The target is a KOW domain-containing protein from Pentapetalae, or possibly one domain of it.

Target sequence: MPDILVNVHRTREESVGVIKEVLPDGSYRVALGSSGNGETISALSNEVEAVVPRKSDKIKIIGGELRGSTGKLIGVDGTDGIVKVDDTLDVKILDLVILVKLAQP

Starting binder: SNYTPEEEREIRLASLIKQAMVVLREMQRKARASAGKELSETTAQEDRDLAAAAQRLTREIAAVEAQ

The predicted pose of the binder on its target:
């Protein structure tokens, strides 16, 4: 799940970070900052929460038949999102709950 | 004095997104309805027409977002 943008709820204020590595114990190495250029910390899985994607965001699909594919969230209507899938360039309707926001390069 | 360009753009984006949703939901409905049924040349053309409309609408959304 690398490069997923997360909110980190760790000792202080919420901060934004980018997952760089999933450790064998299920914790994460998270590089702080929306581009992941800041300090890298270790965070427990219950200390992070995926950032909800909005239209225009780059996203990763984490459930359903297209799990593991990446794409762009073109638009949102209710709980449905229009996703242009990178690999196939197909356009699909997917439930927002199976989408996560990717960090910008 | 009454409209900003950003407001006009968001109104257009919302309209395009709604149109794309209609087309995409129809494509899903047709795919479920035709599972295991005849795939006539007429049905195949209708499916290609819907797919083309969806692609056109998503390109228009991208173009409006880029301005």
């Amino acid at each position: 799940m690398p490069d997923i943008l997360v909110n980190v709820h760790r000792t202080r204020e919420e901060s934004v970070g980018v997952i760089k590595e999933v450790l064998p114990d299920g914790s994460y190495r998270v590089a702080l900052g929306s581009s992941g250029n800041g300090e890298t910390i270790s965070a427990l899985s219950n200390e992070v929460e995926a950032v909800v994607p909005r239209k225009s965001d780059k996203i990763k699909i984490i459930g359903g038949e297209l799990r593991g594919s990446t794409g762009k969230l073109i638009g949102v209507d209710g709980t449905d999102g229009i996703v242009k899938v990178d690999d196939t360039l197909d356009v699909k309707i997917l439930d927002l709950v199976i989408l996560v926001k990717l960090a910008q390069p | 004095s009454n409209y900003t360009p950003e407001e006009e753009r968001e109104i257009r984006l919302a309209s395009l997104i709604k149109q794309a949703m209609v087309v995409l939901r129809e494509m899903q409905r047709k795919a479920r309805a035709s599972a295991g049924k005849e795939l006539s040349e007429t049905t195949a053309q209708e499916d290609r027409d819907l797919a083309a409309a969806a692609q056109r609408l998503t390109r228009e959304i991208a173009a409006v977002e880029a301005q």

Every structure and binding effect described here was computed, not measured.

The first mutant combined p.Lys18Phe and p.Ala20Leu in the binder's first helix, where Lys18 formed a salt bridge with the target's Asp77 and Ala20 grazed the target's Ile82. Predicted affinity was lower than for the starting design, which remained the current lead. No reliable binding pose emerged. Phenylalanine cannot pair with an acid, a plausible cost, though the two replacements were not separated.

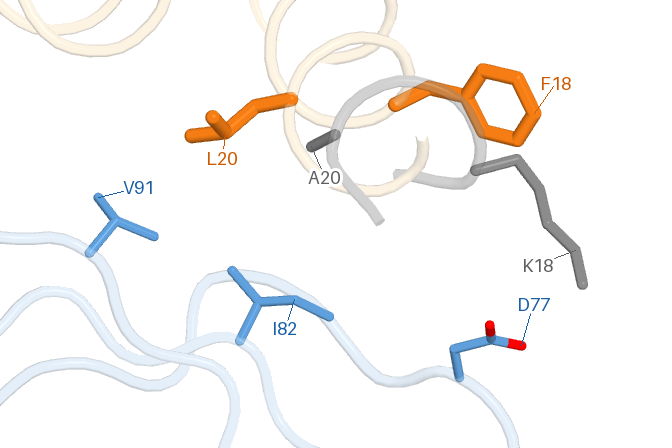
The p.Lys18Phe and p.Ala20Leu replacements near target Asp77, Ile82 and Val91, with old side chains in gray, new ones in orange and target residues in blue. Dashes in these pictures mark polar contacts in a single prediction; the text counts only contacts that most of the models share.

Next came p.Lys18Arg with p.Glu65Leu. Binder Lys18 paired with target Asp77, while Glu65, in the second helix, made a salt bridge to target Lys55 and a hydrogen bond to Ser56. The combination lowered predicted affinity and left the pose uncertain. Arginine keeps its charge but leucine offers lysine no partner, so position 65 is a suspect, although arginine's different shape could also matter.

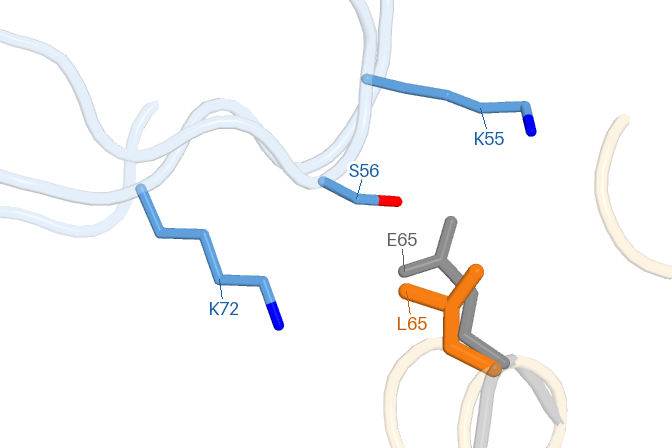
The p.Glu65Leu replacement, laid onto the earlier pose, with target Lys55, Ser56 and Lys72.

The replacement p.Arg25Phe changed a first-helix arginine that formed salt bridges with target Asp77 and Asp80 and leaned against Ile93. Predicted affinity fell, and the binder could not be placed with confidence. An aromatic ring might still cover isoleucine, but it would probably leave the aspartates unsatisfied.

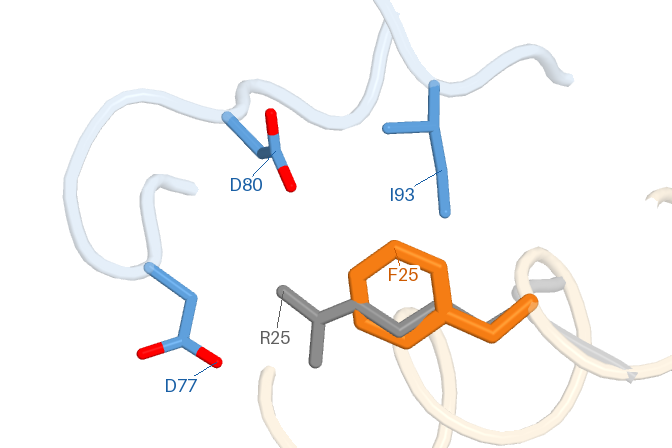
The p.Arg25Phe replacement, overlaid on the earlier pose, with target Asp77, Asp80 and Ile93.

In another mutant, p.Arg25Lys altered that same aspartate-binding arginine, and p.Gln28Lys altered a binder residue just brushing target Ile93. The result was lower predicted affinity, with no dependable pose. Arginine's broad guanidinium group may span neighboring acids better than lysine's compact tip, but the change at position 28 could share the blame.

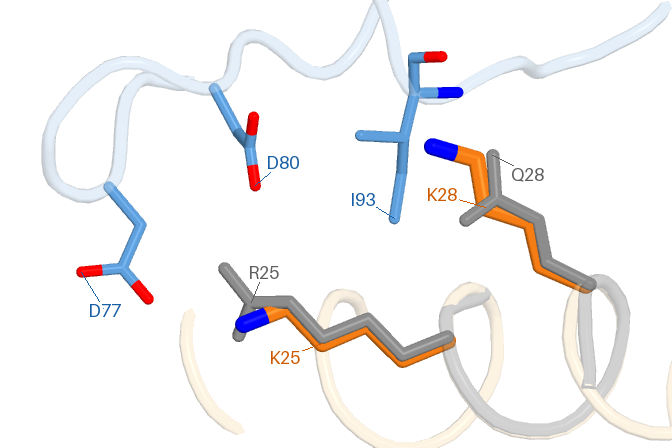
The p.Arg25Lys and p.Gln28Lys replacements on the earlier pose, with target Asp77, Asp80 and Ile93.

Binder Leu24 nestled against Ile82, Val91 and Ile93, a hydrophobic patch on the target's strands. With p.Leu24Met, predicted affinity was lower and the docking unclear. Methionine is also greasy, but its flexible, unbranched chain may fill this spot less snugly.

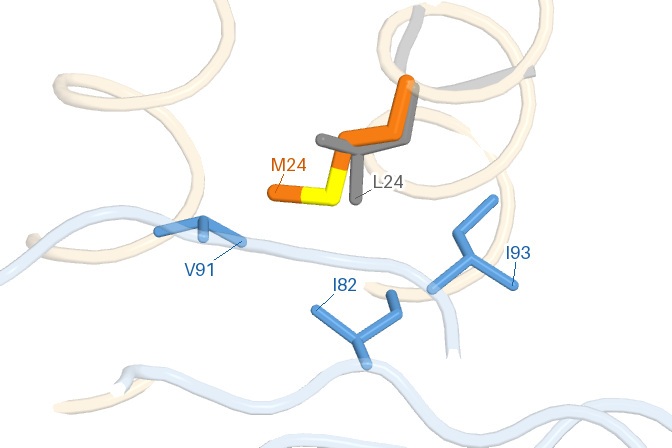
The p.Leu24Met replacement, superimposed on the earlier pose, with target Ile82, Val91 and Ile93.

Further back along the first helix, p.Ile17Leu changed the residue lying over target Gly75. This mutant had lower predicted affinity and no trustworthy pose. Glycine leaves the strand's backbone exposed, and isoleucine, which branches close to its own backbone, may fit that shallow surface better.

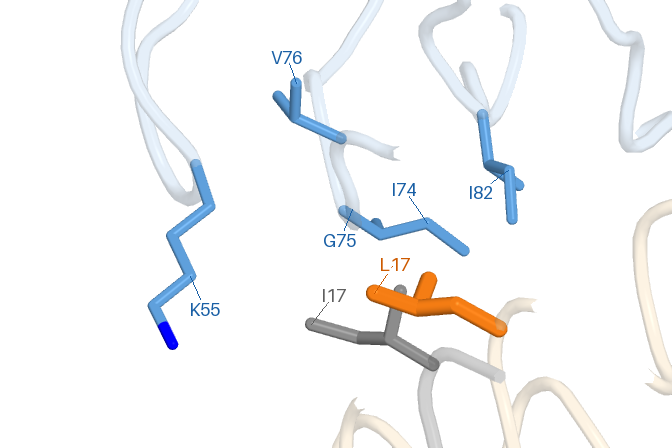
The p.Ile17Leu replacement beside target Lys55, Ile74, Gly75, Val76 and Ile82.

Position 24 came up again with p.Leu24Ala, shortening the binder leucine that met target Ile82, Val91 and Ile93. Predicted affinity dropped, and the placement was unreliable. A methyl group probably leaves the patch uncovered; together with the methionine result, this suggests that both size and shape count here.

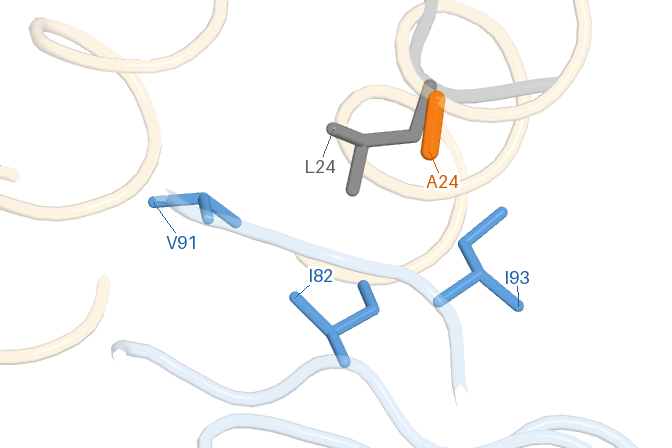
The p.Leu24Ala replacement, set on the earlier pose, with target Ile82, Val91 and Ile93.

The replacement p.Leu39Ile fell in a binder loop, at a residue with no lasting target contact. Predicted affinity was essentially unchanged, and the current lead stayed. Isoleucine also kept clear of the target, which likely explains the indifference.

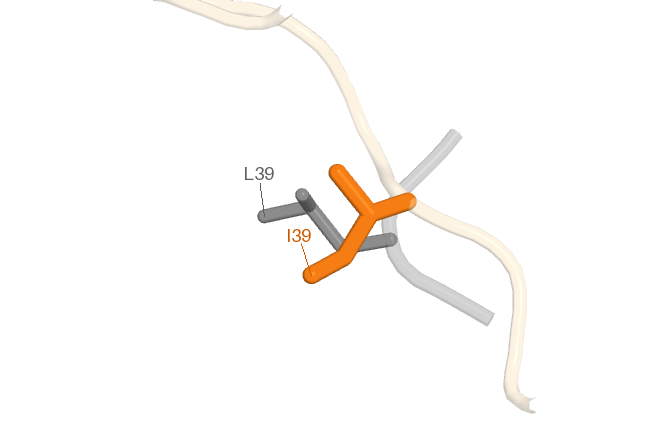
The p.Leu39Ile replacement, with no target residue near enough to draw.

With p.Lys18Glu, the binder's salt-bridge partner for target Asp77 reversed its charge. Predicted affinity came out lower, without a convincing pose. Two acids facing each other would be expected to repel.

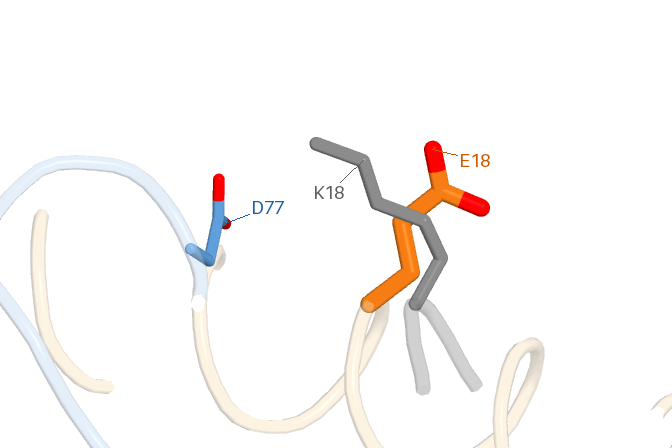
The p.Lys18Glu replacement and target Asp77.

Then p.Ala20Phe put a ring where the binder's alanine had only skimmed target Ile82. Lower predicted affinity followed, and the pose was poorly defined. A rigid aromatic side chain may be too bulky for the available gap.

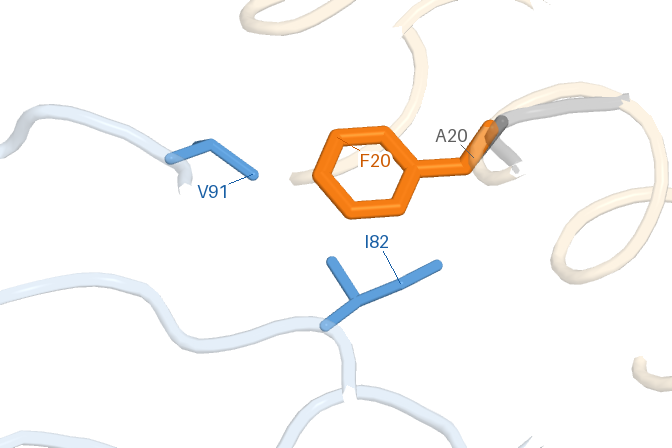
The p.Ala20Phe replacement, laid over the earlier pose, with target Ile82 and Val91.

Binder Leu13, in the first helix, lightly touched Lys55 in a target loop. After p.Leu13Ser, predicted affinity was higher, and this mutant became the current lead. Serine hydrogen-bonded to Lys55, and binder Glu65 now also nestled against that lysine. A small hydroxyl-bearing side chain probably suits the charged amine better than a hydrocarbon does.

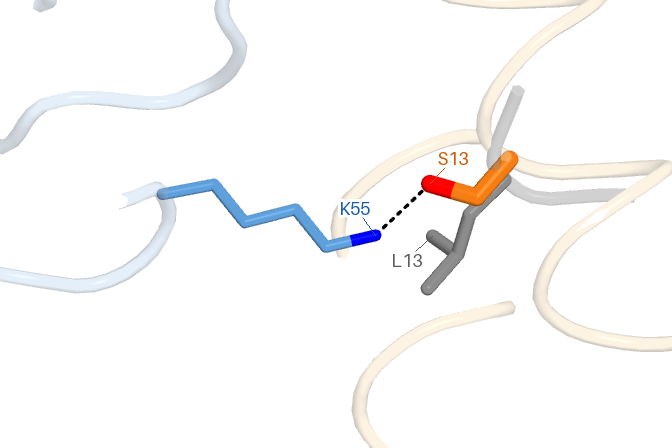
The p.Leu13Ser replacement and target Lys55.

Near the binder's N-terminus, p.Thr4Ser changed a loop residue that had no consistent contact with the target. Predicted affinity stayed about level, so the replacement was not kept. Serine made no regular contact either, and the missing methyl group apparently mattered little.

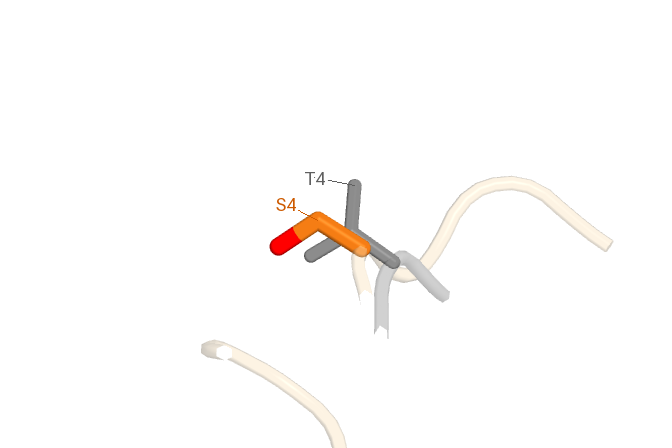
The p.Thr4Ser replacement, with no target residue close enough to show.

The replacement p.Ile17Met revisited the binder isoleucine resting on target Gly75. Predicted affinity was much lower than the current lead's, and no credible pose was found. Like leucine, methionine lacks isoleucine's beta branch, supporting the idea that this surface needs a particular shape as well as hydrophobicity.

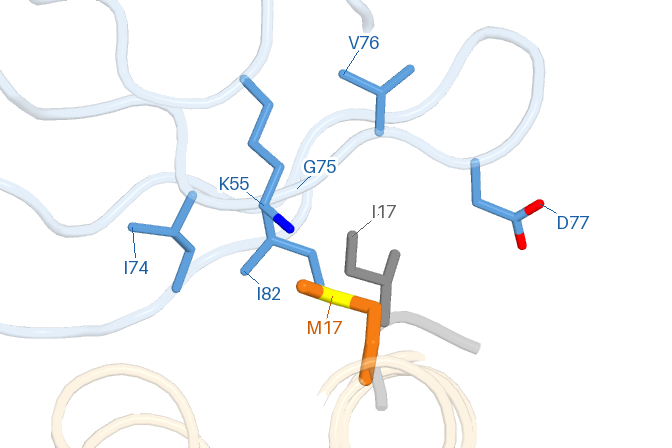
The p.Ile17Met replacement among target Lys55, Ile74, Gly75, Val76, Asp77 and Ile82.

In p.Lys18Asn, a neutral amide took the place of the binder lysine paired with target Asp77. Predicted affinity fell sharply, and the docking was uncertain. Asparagine is short and uncharged, so polarity alone seems unable to stand in for the salt bridge.

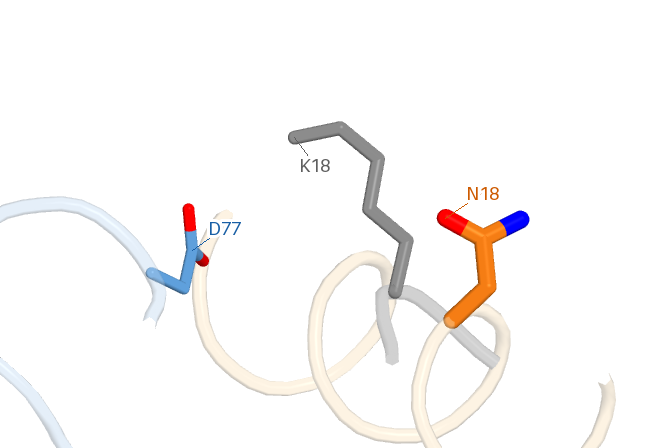
The p.Lys18Asn replacement and target Asp77.

Binder Ser13, hydrogen-bonded to target Lys55, was exchanged in p.Ser13Trp. This gave far lower predicted affinity and no secure pose. Tryptophan removes the hydroxyl and probably crowds the lysine, consistent with serine having outdone leucine here.

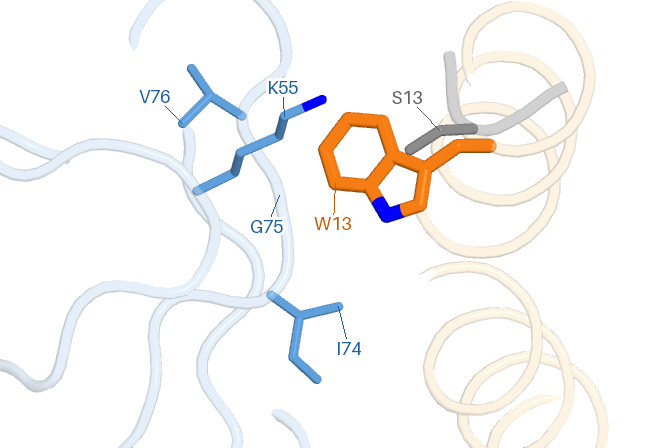
The p.Ser13Trp replacement near target Lys55, Ile74, Gly75 and Val76.

One mutant paired p.Ala20Leu with p.Glu65Asp. Binder Ala20 made only glancing contact with target Ile82, while Glu65 lay against Lys55 and formed a salt bridge with it. Predicted affinity rose, and both replacements entered the current lead. Leu20 now pressed against Ile82, Asp65 retained the salt bridge, and binder Ile17 gained contact with Lys55. Meanwhile, the binder's Glu10, Met21 and Thr58 lost their contacts with target Lys55, Gly81 and Ile74, respectively.

Leucine may fill a gap that phenylalanine overfilled, and the shorter acid may hold Lys55 in a better position, but neither can be credited alone. The result does suggest that Leu20 was not the main trouble in the first mutant.

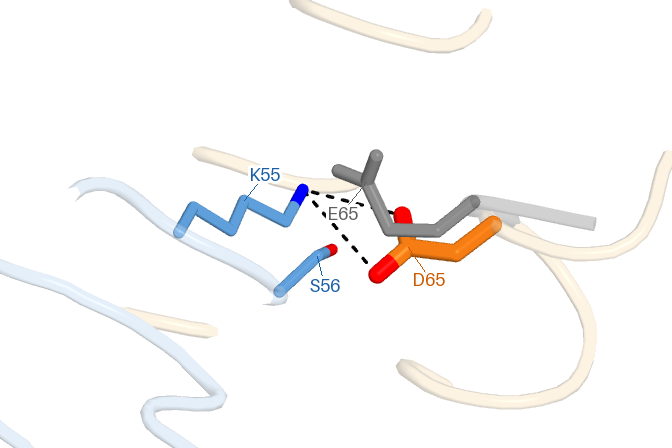
The p.Glu65Asp replacement with target Lys55 and Ser56.

Another pair was p.Gln28Arg and p.Asp47Asn. Binder Gln28 sat at the fringe of target Ile93, and Asp47, in the second helix, had no sustained target contact. Predicted affinity was lower for this mutant. Arg28 still only brushed Ile93 and Asn47 stayed away from the target, so the contacts do not explain the decline.

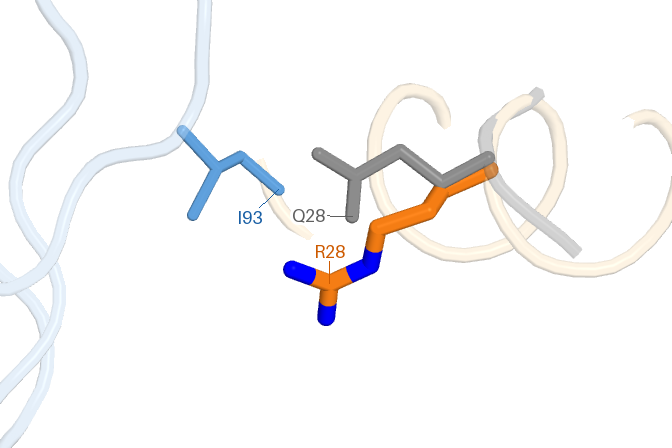
The p.Gln28Arg replacement and target Ile93.

The replacement p.Met21Ala trimmed a first-helix side chain that reached across target Asp77, Asp80, Ile82 and Ile93. Predicted affinity was higher, making this the current lead. Ala21 touched only Asp77, but binder Gln28 gained a hydrogen bond to the backbone of target Ile93, and binder Ile61 gained packing against Ile74. Removing bulk may have let the helices settle more closely onto the strands.

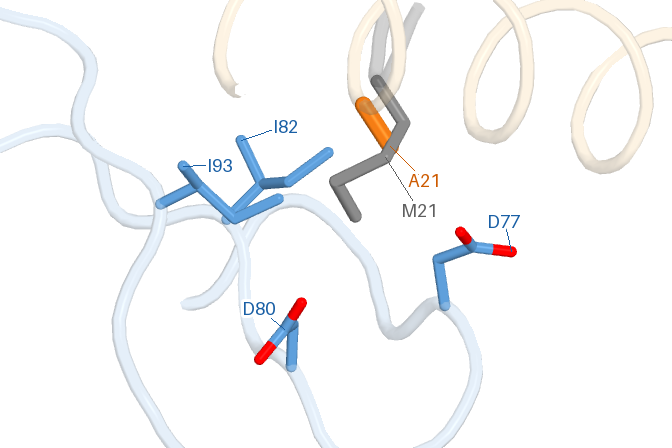
The p.Met21Ala replacement with target Asp77, Asp80, Ile82 and Ile93.

That mutant was the best overall. Carrying p.Leu13Ser, p.Ala20Leu, p.Met21Ala and p.Glu65Asp, it had a confidently modelled interface and much higher predicted affinity than the starting design.

Final binder: SNYTPEEEREIRSASLIKQLAVVLREMQRKARASAGKELSETTAQEDRDLAAAAQRLTREIAAVDAQ

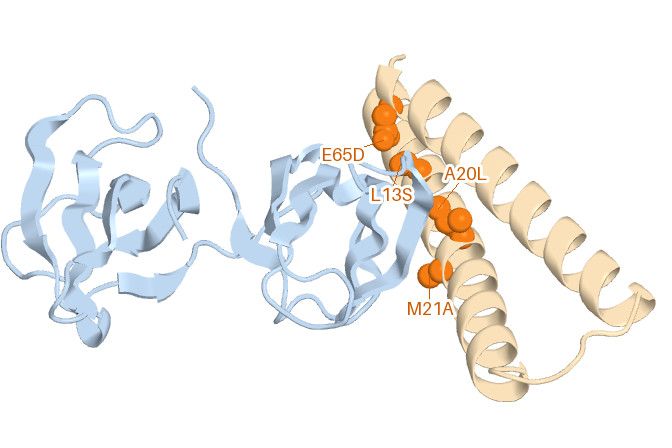
The final complex, with the target in pale blue, the binder in pale orange and side chains that differ from the start as orange spheres.

For this target, the predictions favored a closely fitted hydrophobic center flanked by complementary charges, mostly supplied by the binder's first helix. The center did best with Ile17 over target Gly75, Leu24 on Ile82, Val91 and Ile93, and a small alanine at position 21. Binder Leu20 and Ile61 added packing against Ile82 and Ile74. On one side, binder Lys18 and Arg25 met the acidic pair of Asp77 and Asp80, with Gln28 bonding to the backbone of Ile93. On the other, target Lys55 was best served by a small polar residue at binder position 13 and an acid at 65.

The predictions disfavored losing the positive charges at binder positions 18 and 25, placing aromatic bulk at 13 or 20, and reshaping Ile17 or Leu24, even conservatively. Similar side chains swapped into loops away from the target made little difference.